Antibody Fv edits against a Fusibacter DUF503 protein

An aspartate on an exposed strand, flanked by a phenylalanine and an isoleucine, marked the middle of this site on a DUF503 domain-containing protein from an unclassified Fusibacter. The binder was an antibody Fv, numbered sequentially along each chain. Every structure and binding outcome here was computed, and none came from an experiment.

Target sequence, possibly one domain of the protein: MEEDLMTIAVMTVILYTPMCHDLKCKRRIVKSTKDKLSGHFNVSVAECDYHEDYHRALIGIAMIGSDARYLEAKIQTVINFLEKTVTVDFDIVEQTIEKW

Starting design: VH: QVQLVQSGAEVKKPGSSVKVSCKASGGSFNVDAVSWVRQAPGQGLEWMGGIFFVRGVANYAQKFQGRVTITADESTSTAYMELSSLRSEDTAVYYCARRLPRGPRVRVLDVWGQGTMVTVSS VL: QSVLTQPPSVSGAPGQRVTISCTGGNSNSEGGNYVHWYQQLPGAAPKLLIYGNDQRPSGVPDRFSGSQSGTSASLAITGLQADDEADYYCQSSDVFKRIMFFGGGTQLTVL

Computed backbone of the complex, before any changes:
Amino acid sequence: MEEDLMTIAVMTVILYTPMCHDLKCKRRIVKSTKDKLSGHFNVSVAECDYHEDYHRALIGIAMIGSDARYLEAKIQTVINFLEKTVTVDFDIVEQTIEKW
Amino acid sequence: QVQLVQSGAEVKKPGSSVKVSCKASGGSFNVDAVSWVRQAPGQGLEWMGGIFFVRGVANYAQKFQGRVTITADESTSTAYMELSSLRSEDTAVYYCARRLPRGPRVRVLDVWGQGTMVTVSS
Amino acid sequence: QSVLTQPPSVSGAPGQRVTISCTGGNSNSEGGNYVHWYQQLPGAAPKLLIYGNDQRPSGVPDRFSGSQSGTSASLAITGLQADDEADYYCQSSDVFKRIMFFGGGTQLTVL
């Protein structure tokens, strides 16, 4: 029987910031989102695209575990957390779970 | 107001492919994501797949996996759907539709193209 | 695969109220998905009618309303008009599989 493998979950989230008129406004929202995620979960979080766009940001979220089903449940928990805590509209662009 | 304009009707033979385009009016970035939905004559709506422009990330309904390819050109705000190995049952109107930009639990199609009739006959 | 069940047809006379049910799309858990409704007039593309169970886009008359209770969603049309004769679809999604799916559609006839 194969040994358990390291499993990696990656999720990218688009944030919509139509109220922003400059990058400083958007960066504040992005930083708040990143800080909330890192403060509540054991995840790595980075802004991945739209760095020069005031009206949107792409956020990457990564986590590691030993069980794909467990990571699927954690992804749902992260999405629920975002829905409760982020003050702007967002959507999930990409979501993968891979055994390594 | 965003409008979605699709390419014209096509008549195809079985075994061939079709590629339908869907262009959004307005500037680039007004349309973040597009879905493709088809409707055979007298039948209901059937979601085929969708794409986010930002990374060209496409997802497909299981029924179409392996036969459909959805792509996008962010610079022209245009999405494409290519369906291969056409059969007579692929005769349908093919719609593109824009995602309303809401959270993950509000995945809804707020703006629809006019539809593209694809007829597959020998 | 998630399935949304709608009645194949409903009918009503002008001025009456009709409802169209959609079952199988909602969840009472934190992972629940919303139900959306589309109107398709004869020969036309679908049009968004109700989103997020009960939200009405600008330009949709308030005689169209949506509701959700338990695992069932409903579209209500009051003050029925001849122009309401159309097909109506509910739609939901699976957030983790990143797919969307429609109900089978309901044909509304105005007598």
């Amino acid at each position: 029987m194969e040994e358990d493998l390291m499993t990696i979950a990656v999720m990218t989230v688009i944030l919509y910031t139509p109220m922003c008129h400059d990058l400083k406004c958007k960066r504040r929202i992005v930083k708040s989102t990143k800080d909330k995620l890192s403060g509540h979960f054991n995840v790595s979080v980075a802004e991945c695209d739209y760095h020069e766009d005031y009206h949107r940001a792409l956020i990457g979220i990564a986590m590691i575990g030993s069980d794909a089903r467990y990571l699927e449940a954690k992804i749902q928990t992260v999405i629920n957390f975002l829905e409760k805590t982020v003050t702007v509209d967002f959507d999930i662009v990409e979501q993968t779970i891979e055994k390594w | 107001q965003v409008q979605l304009v699709q390419s014209g009707a096509e008549v195809k033979k079985p075994g061939s492919s079709v590629k339908v385009s869907c262009k959004a009016s307005g500037g680039s970035f007004n349309v973040d994501a597009v879905s493709w939905v088809r409707q055979a004559p007298g039948q209901g709506l059937e979601w085929m797949g969708g794409i986010f422009f930002v990374r060209g990330v496409a997802n497909y309904a299981q029924k179409f996996q392996g036969r459909v390819t959805i792509t996008a050109d962010e610079s022209t705000s245009t999405a494409y759907m290519e369906l291969s190995s056409l059969r007579s049952e692929d005769t349908a109107v093919y719609y593109c539709a824009r995602r309303l930009p809401r959270g993950p639990r509000v995945r809804v199609l707020d703006v629809w193209g006019q539809g593209t009739m694809v007829t597959v006959s020998s | 695969q998630s399935v949304l069940t709608q009645p194949p047809s409903v009918s009503g006379a002008p001025g009456q109220r009709v409802t169209i049910s959609c079952t199988g799309g909602n969840s009472n858990s934190e992972g629940g998905n919303y139900v959306h409704w589309y109107q398709q007039l004869p020969g036309a593309a679908p049009k968004l009618l109700i989103y997020g169970n009960d939200q009405r886009p600008s330009g949709v008359p308030d005689r169209f309303s949506g509701s959700q209770s338990g695992t069932s969603a409903s579209l209500a049309i009051t003050g029925l008009q001849a122009d309401d004769e159309a097909d109506y679809y509910c739609q939901s999604s699976d957030v983790f599989k990143r797919i969307m799916f429609f109900g089978g559609g309901t044909q509304l006839t105005v007598l």

That aspartate, target D91, formed salt bridges with heavy-chain R99 and R107 of CDR-H3. The same loop reached the target helix bearing I79, N80 and E83. CDR-H2 lay across the strands around target L58 and V93, CDR-H1 met target Y16 and R56, and light-chain CDR-L3 approached target Q76 and Q95. Each step edited the running best and was compared with it.

Step 1. Predicted affinity following heavy-chain R105K, in CDR-H3, turned out essentially unchanged. Arginine had formed a hydrogen bond to target N80 and a salt bridge with E83, whereas lysine only rested against E83. The positive charge remained near that acid, which may have been enough. The edit was not kept.

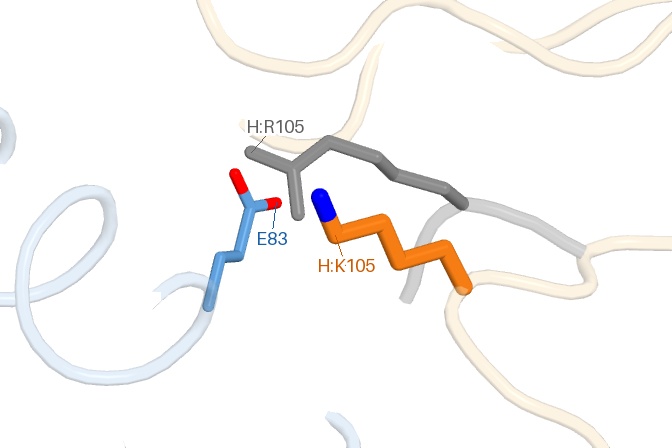
Heavy-chain R105K by target E83, with the old binder laid onto the new pose; close-ups show old side chains in gray, new ones in orange and target residues in blue. Each close-up shows one of several predicted models, with close polar atoms joined by dashes; the text counts only contacts that most of the models share.

Step 2. The computed binding outcome for heavy-chain P101L, in CDR-H3, was a wash. Leucine lay against target Y16 just as proline had, so one nonpolar side chain apparently stood in for another beside the aromatic ring. Proline stayed.

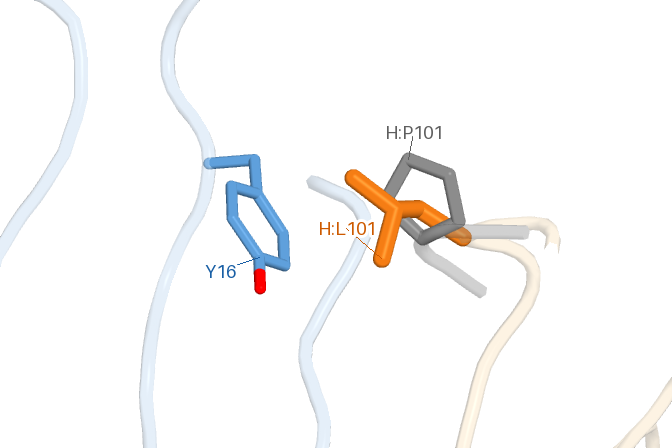
Heavy-chain P101L with target Y16.

Step 3. Computationally, the binder carrying light-chain G31R, in CDR-L1, bound comparably to the running best. Glycine had no steady contact, and arginine only grazed target E83, without forming a salt bridge. Heavy-chain V54 also lost target L58, and heavy-chain R105 its bond to N80. The added charge was not retained.

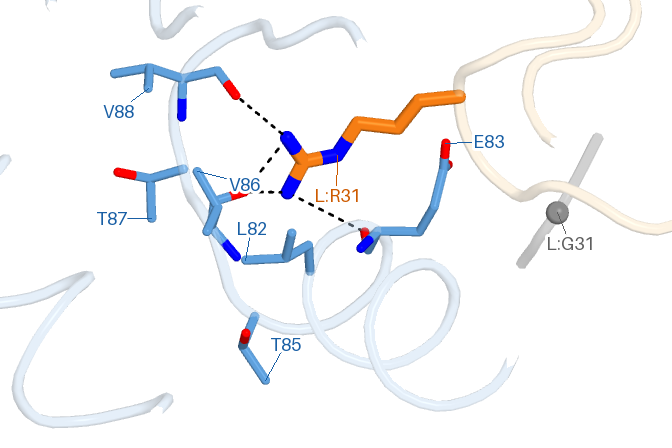
Light-chain G31R near target E83 and its neighbors, with the old binder laid onto the new pose.

Step 4. In terms of predicted binding, heavy-chain D32E, in CDR-H1, was neither a gain nor a loss. The longer acid preserved the salt bridge with target R56 and the packing against Y16, but gave up the hydrogen bond to that tyrosine. Either acid seemed to suit the spot, and aspartate remained.

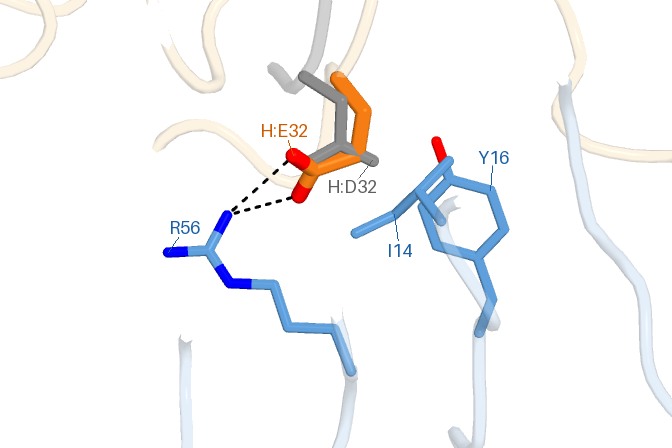
Heavy-chain D32E with target I14, Y16 and R56.

Step 5. There was reason to expect that heavy-chain F52Y, in CDR-H2, made binding neither stronger nor weaker. Phenylalanine had covered target D91, I92 and V93. Tyrosine traded I92 for I14 and added a hydrogen bond to D91, while heavy-chain V54 and V57 lost hold of V93. The new bond and the lost packing may have canceled out, and the edit was dropped.

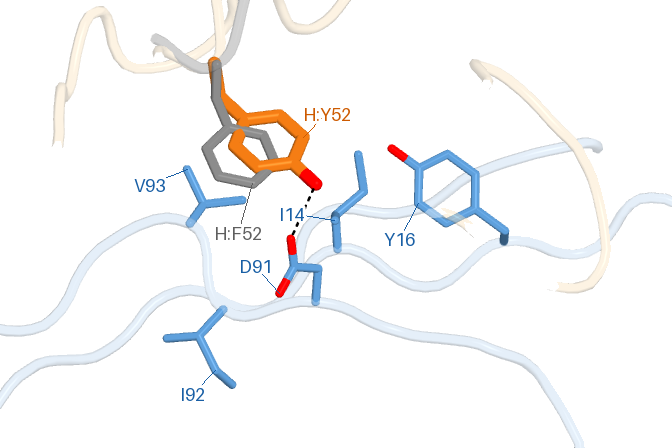
Heavy-chain F52Y with target I14, Y16, D91, I92 and V93.

Step 6. Modeled affinity after heavy-chain R55N, in CDR-H2, turned out about the same. Arginine had leaned on target L58 and paired with E94, but asparagine merely brushed T12, V93 and E94. Heavy-chain V57 lost V93 too. The salt bridge seemed dispensable, perhaps because water competes well for exposed charges. Arginine stayed in place.

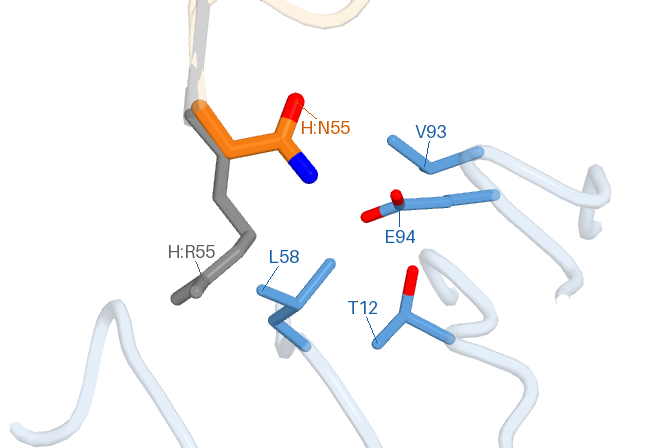
Heavy-chain R55N with target T12, L58, V93 and E94.

Step 7. The predicted outcome for heavy-chain F52G, set against the running best, was a large loss. Without the ring that had spanned target D91 to V93, the binder had no reliable modeled pose. Since tyrosine had been tolerated, aromatic bulk over this strand probably anchored the interface, though glycine may also have loosened the loop. The edit was rejected.

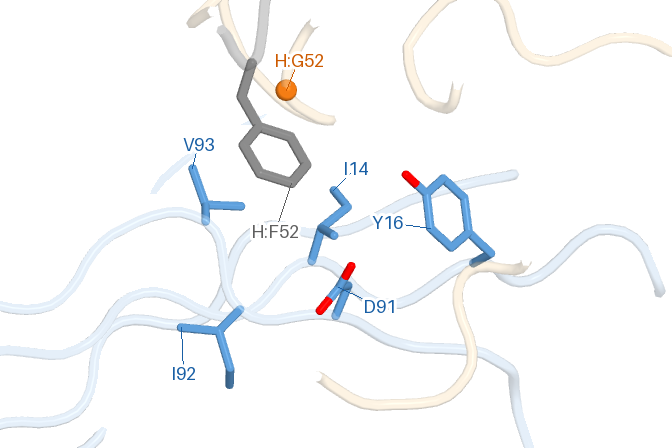
Heavy-chain F52G with target I14, Y16, D91, I92 and V93.

Step 8. In the models, the binder with heavy-chain V54I, in CDR-H2, bound much like the running best. Isoleucine kept valine's contacts with target Y50 and L58 and exchanged V93 for D49. Elsewhere, heavy-chain F52 lost target I92 and heavy-chain R105 lost its bond to N80. The extra carbon seemed to shift the packing without improving it, and valine remained.

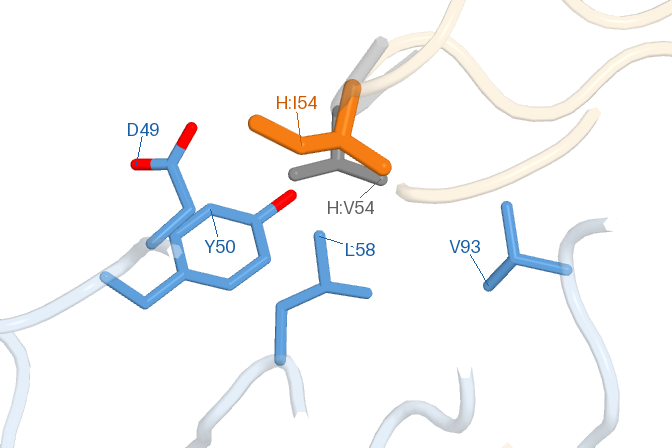
Heavy-chain V54I with target D49, Y50, L58 and V93.

Step 9. For predicted binding, heavy-chain F52Y, G103W and R105K together were a step backward. Y52 hydrogen-bonded to target D91 and the backbone of I92, while K105 had no lasting contact. In CDR-H3, G103 had bonded backbone to backbone with target F90; tryptophan instead lay against F90 and made a backbone hydrogen bond to D89. The other edits had each been neutral alone, so the bulky tryptophan was a suspect, but it was never tried separately. None was kept.

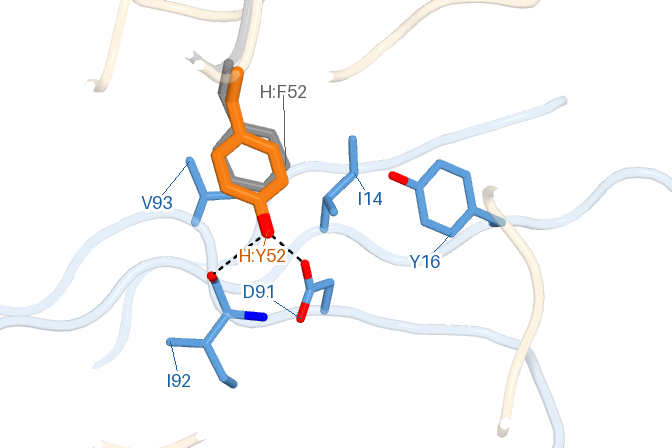
Heavy-chain F52Y with target I14, Y16, D91, I92 and V93.

Step 10. Heavy-chain F29Y, in CDR-H1, was expected to leave binding no stronger or weaker. Phenylalanine had rested on target R56, and tyrosine settled against neighboring H55, with no hydrogen bond from its hydroxyl. The ring seemed to have no strongly preferred partner there, and the edit was set aside.

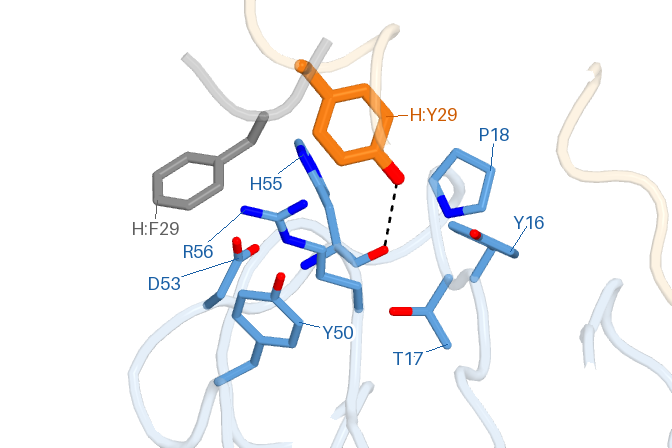
Heavy-chain F29Y among target Y16, Y50, H55, R56 and nearby residues.

Step 11. Predicted affinity following heavy-chain V54L, R55F and V57H, all in CDR-H2, turned out lower. L54 kept target Y50 and L58 but lost V93. F55 covered L58 and V93 but could not replace the salt bridge with E94. H57 scarcely reached E94, where valine had packed against both V93 and E94, and heavy-chain F52 lost I92. Larger side chains may have fitted the strands less closely, but no single edit could be blamed. All were discarded.

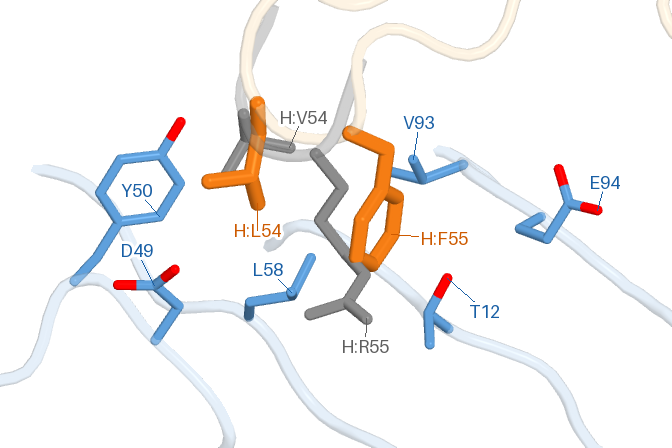
Heavy-chain V54L and R55F with target T12, D49, Y50, L58, V93 and E94.

Step 12. The computed binding outcome for heavy-chain G103S was a gain over the running best. Serine itself only skimmed target F90 and D91, and the backbone pairing with F90 passed from G103 to heavy-chain R102. Heavy-chain P104 gained contact with D91, while heavy-chain R55 lost L58. A small side chain may have steadied the loop against the strand, since serine allows fewer backbone shapes than glycine. This design became the running best.

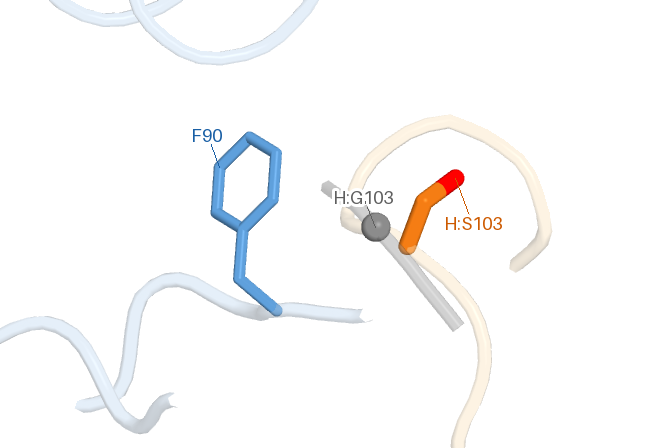
Heavy-chain G103S with target F90.

Step 13. Computationally, the binder carrying heavy-chain R107K, in CDR-H3, bound on a par with the running best. Arginine's salt bridge with target D91 gave way to a faint contact from lysine. Heavy-chain R99 still served that aspartate, which may have cushioned the change. The edit was not adopted.

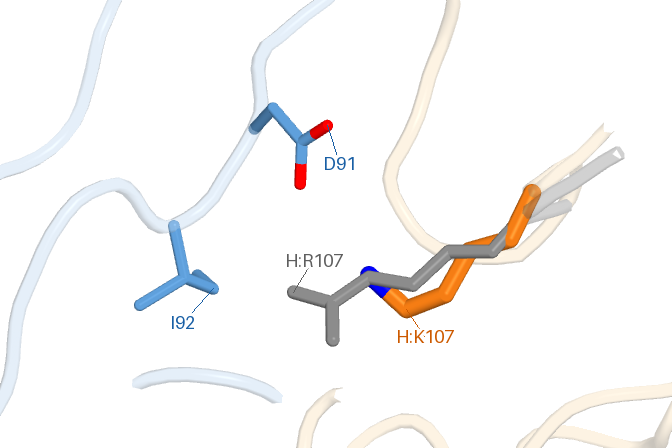
Heavy-chain R107K with target D91 and I92.

Step 14. In terms of modeled binding, heavy-chain P104R, in CDR-H3, was a long step backward. Proline had nestled against target F90, D91 and I92, and arginine retained only F90. Heavy-chain R102 lost its backbone bond to F90 and took over target Y16 from heavy-chain P101. New packing by heavy-chain R55 on L58 and light-chain R98 on Q95 did not compensate. A long, charged side chain probably suited this largely nonpolar patch poorly, and proline's rigidity may have held the loop in shape. Proline stayed.

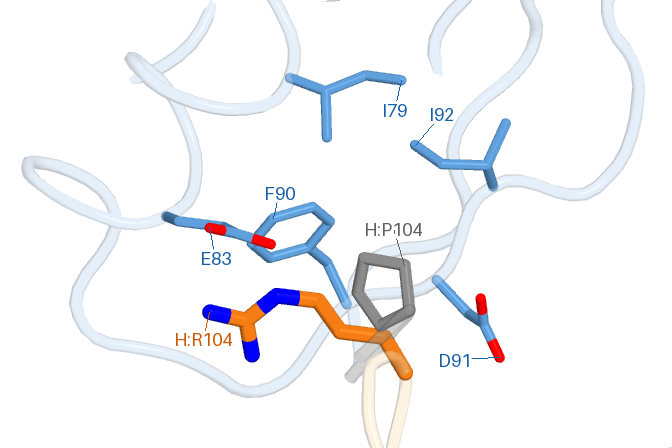
Heavy-chain P104R with target I79, E83, F90, D91 and I92.

Step 15. There was reason to expect that heavy-chain P101A made binding stronger. Proline had touched target Y16, whereas alanine sat against D91. Heavy-chain R102 gained packing with target D89, and heavy-chain R107 with D91. Heavy-chain D32 gained a hydrogen bond to Y16 but lost its salt bridge with R56, and heavy-chain V54 lost V93. Leucine had brought no benefit here, so alanine's small size probably let the loop settle closer to the strand. The edit joined G103S in the running best.

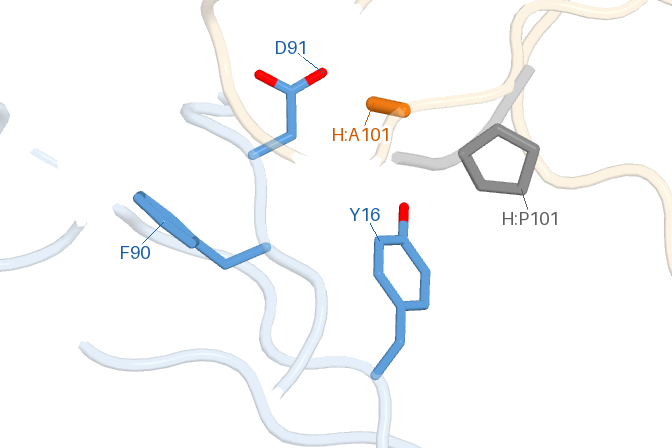
Heavy-chain P101A with target Y16, F90 and D91.

Step 16. Predicted affinity following heavy-chain F29D with light-chain G31N and F96L turned out higher. F29 had by then no steady contact, and D29 made a backbone hydrogen bond to target R56, whose charge should also suit an acid. Light-chain position 31 stayed clear of the target. In CDR-L3, F96 had packed against target Q76 and made a backbone hydrogen bond to Q95; leucine only brushed these and nearby residues, including I75 and I79. Heavy-chain F52 regained target I92. The credit could not be divided among the edits, and all were carried forward.

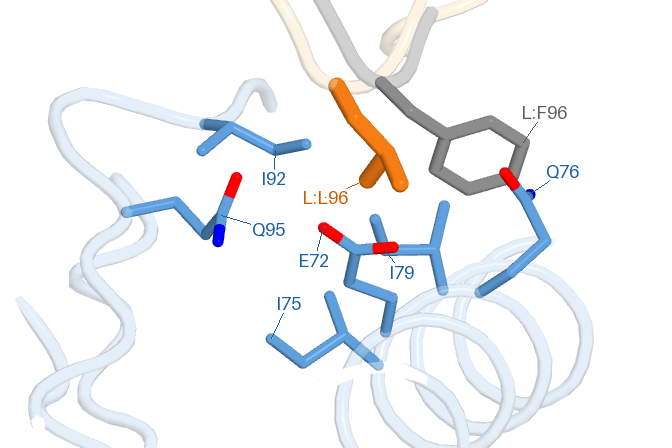
Light-chain F96L with target E72, I75, Q76, I79, I92 and Q95.

Step 17. The predicted outcome for heavy-chain S103E was a wash against the running best. Serine had by then been hydrogen-bonded to target E83 and paired with the F90 backbone, while glutamate only grazed D89 in a shifted pose. Heavy-chain D32 swapped its bond to Y16 for the R56 salt bridge, and V54 recovered target V93, but F52 lost I92 and A101 lost D91. The contacts did not clearly explain why an acid was tolerated on so acidic a surface. Serine stayed.

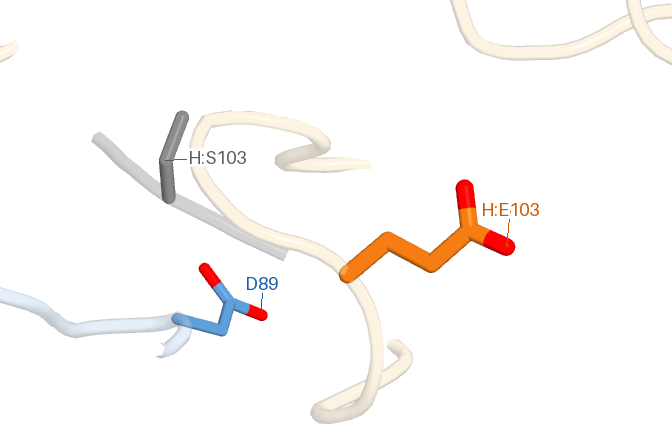
Heavy-chain S103E with target D89, with the old binder laid onto the new pose.

The best design overall came from step 16 and carried heavy-chain F29D, P101A and G103S with light-chain G31N and F96L. Its predicted binding was far better than the start's, and its interface was modeled with confidence.

Final design: VH: QVQLVQSGAEVKKPGSSVKVSCKASGGSDNVDAVSWVRQAPGQGLEWMGGIFFVRGVANYAQKFQGRVTITADESTSTAYMELSSLRSEDTAVYYCARRLARSPRVRVLDVWGQGTMVTVSS VL: QSVLTQPPSVSGAPGQRVTISCTGGNSNSENGNYVHWYQQLPGAAPKLLIYGNDQRPSGVPDRFSGSQSGTSASLAITGLQADDEADYYCQSSDVLKRIMFFGGGTQLTVL

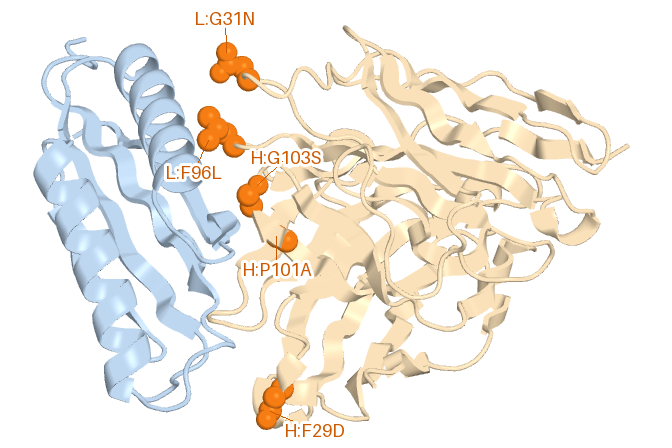
The whole final complex, with the target pale blue, the binder pale orange and side chains that differ from the start as orange spheres.

The predictions favored a binder fitted closely to the target strand from F90 to V93. The clearest needs were an aromatic ring at heavy-chain 52, over I92 and V93, and proline at heavy-chain 104, against I79 and F90 to I92. Small residues were favored nearby, with alanine at heavy-chain 101 and serine at 103, in a loop that paired its backbone with F90.

Around that core, the best model placed heavy-chain R99 and R107 at target D91, heavy-chain R105 at E83, and heavy-chain D29 and D32 by R56 and Y16. Light-chain V95 covered I79, and light-chain R98 bonded to the V93 backbone. Single salt bridges at heavy-chain 55, 105 and 107 could each be lost at little predicted cost. The predictions argued most against glycine at heavy-chain 52 and arginine at 104, and less specifically against the combinations that put tryptophan at 103 or remade positions 54, 55 and 57 together.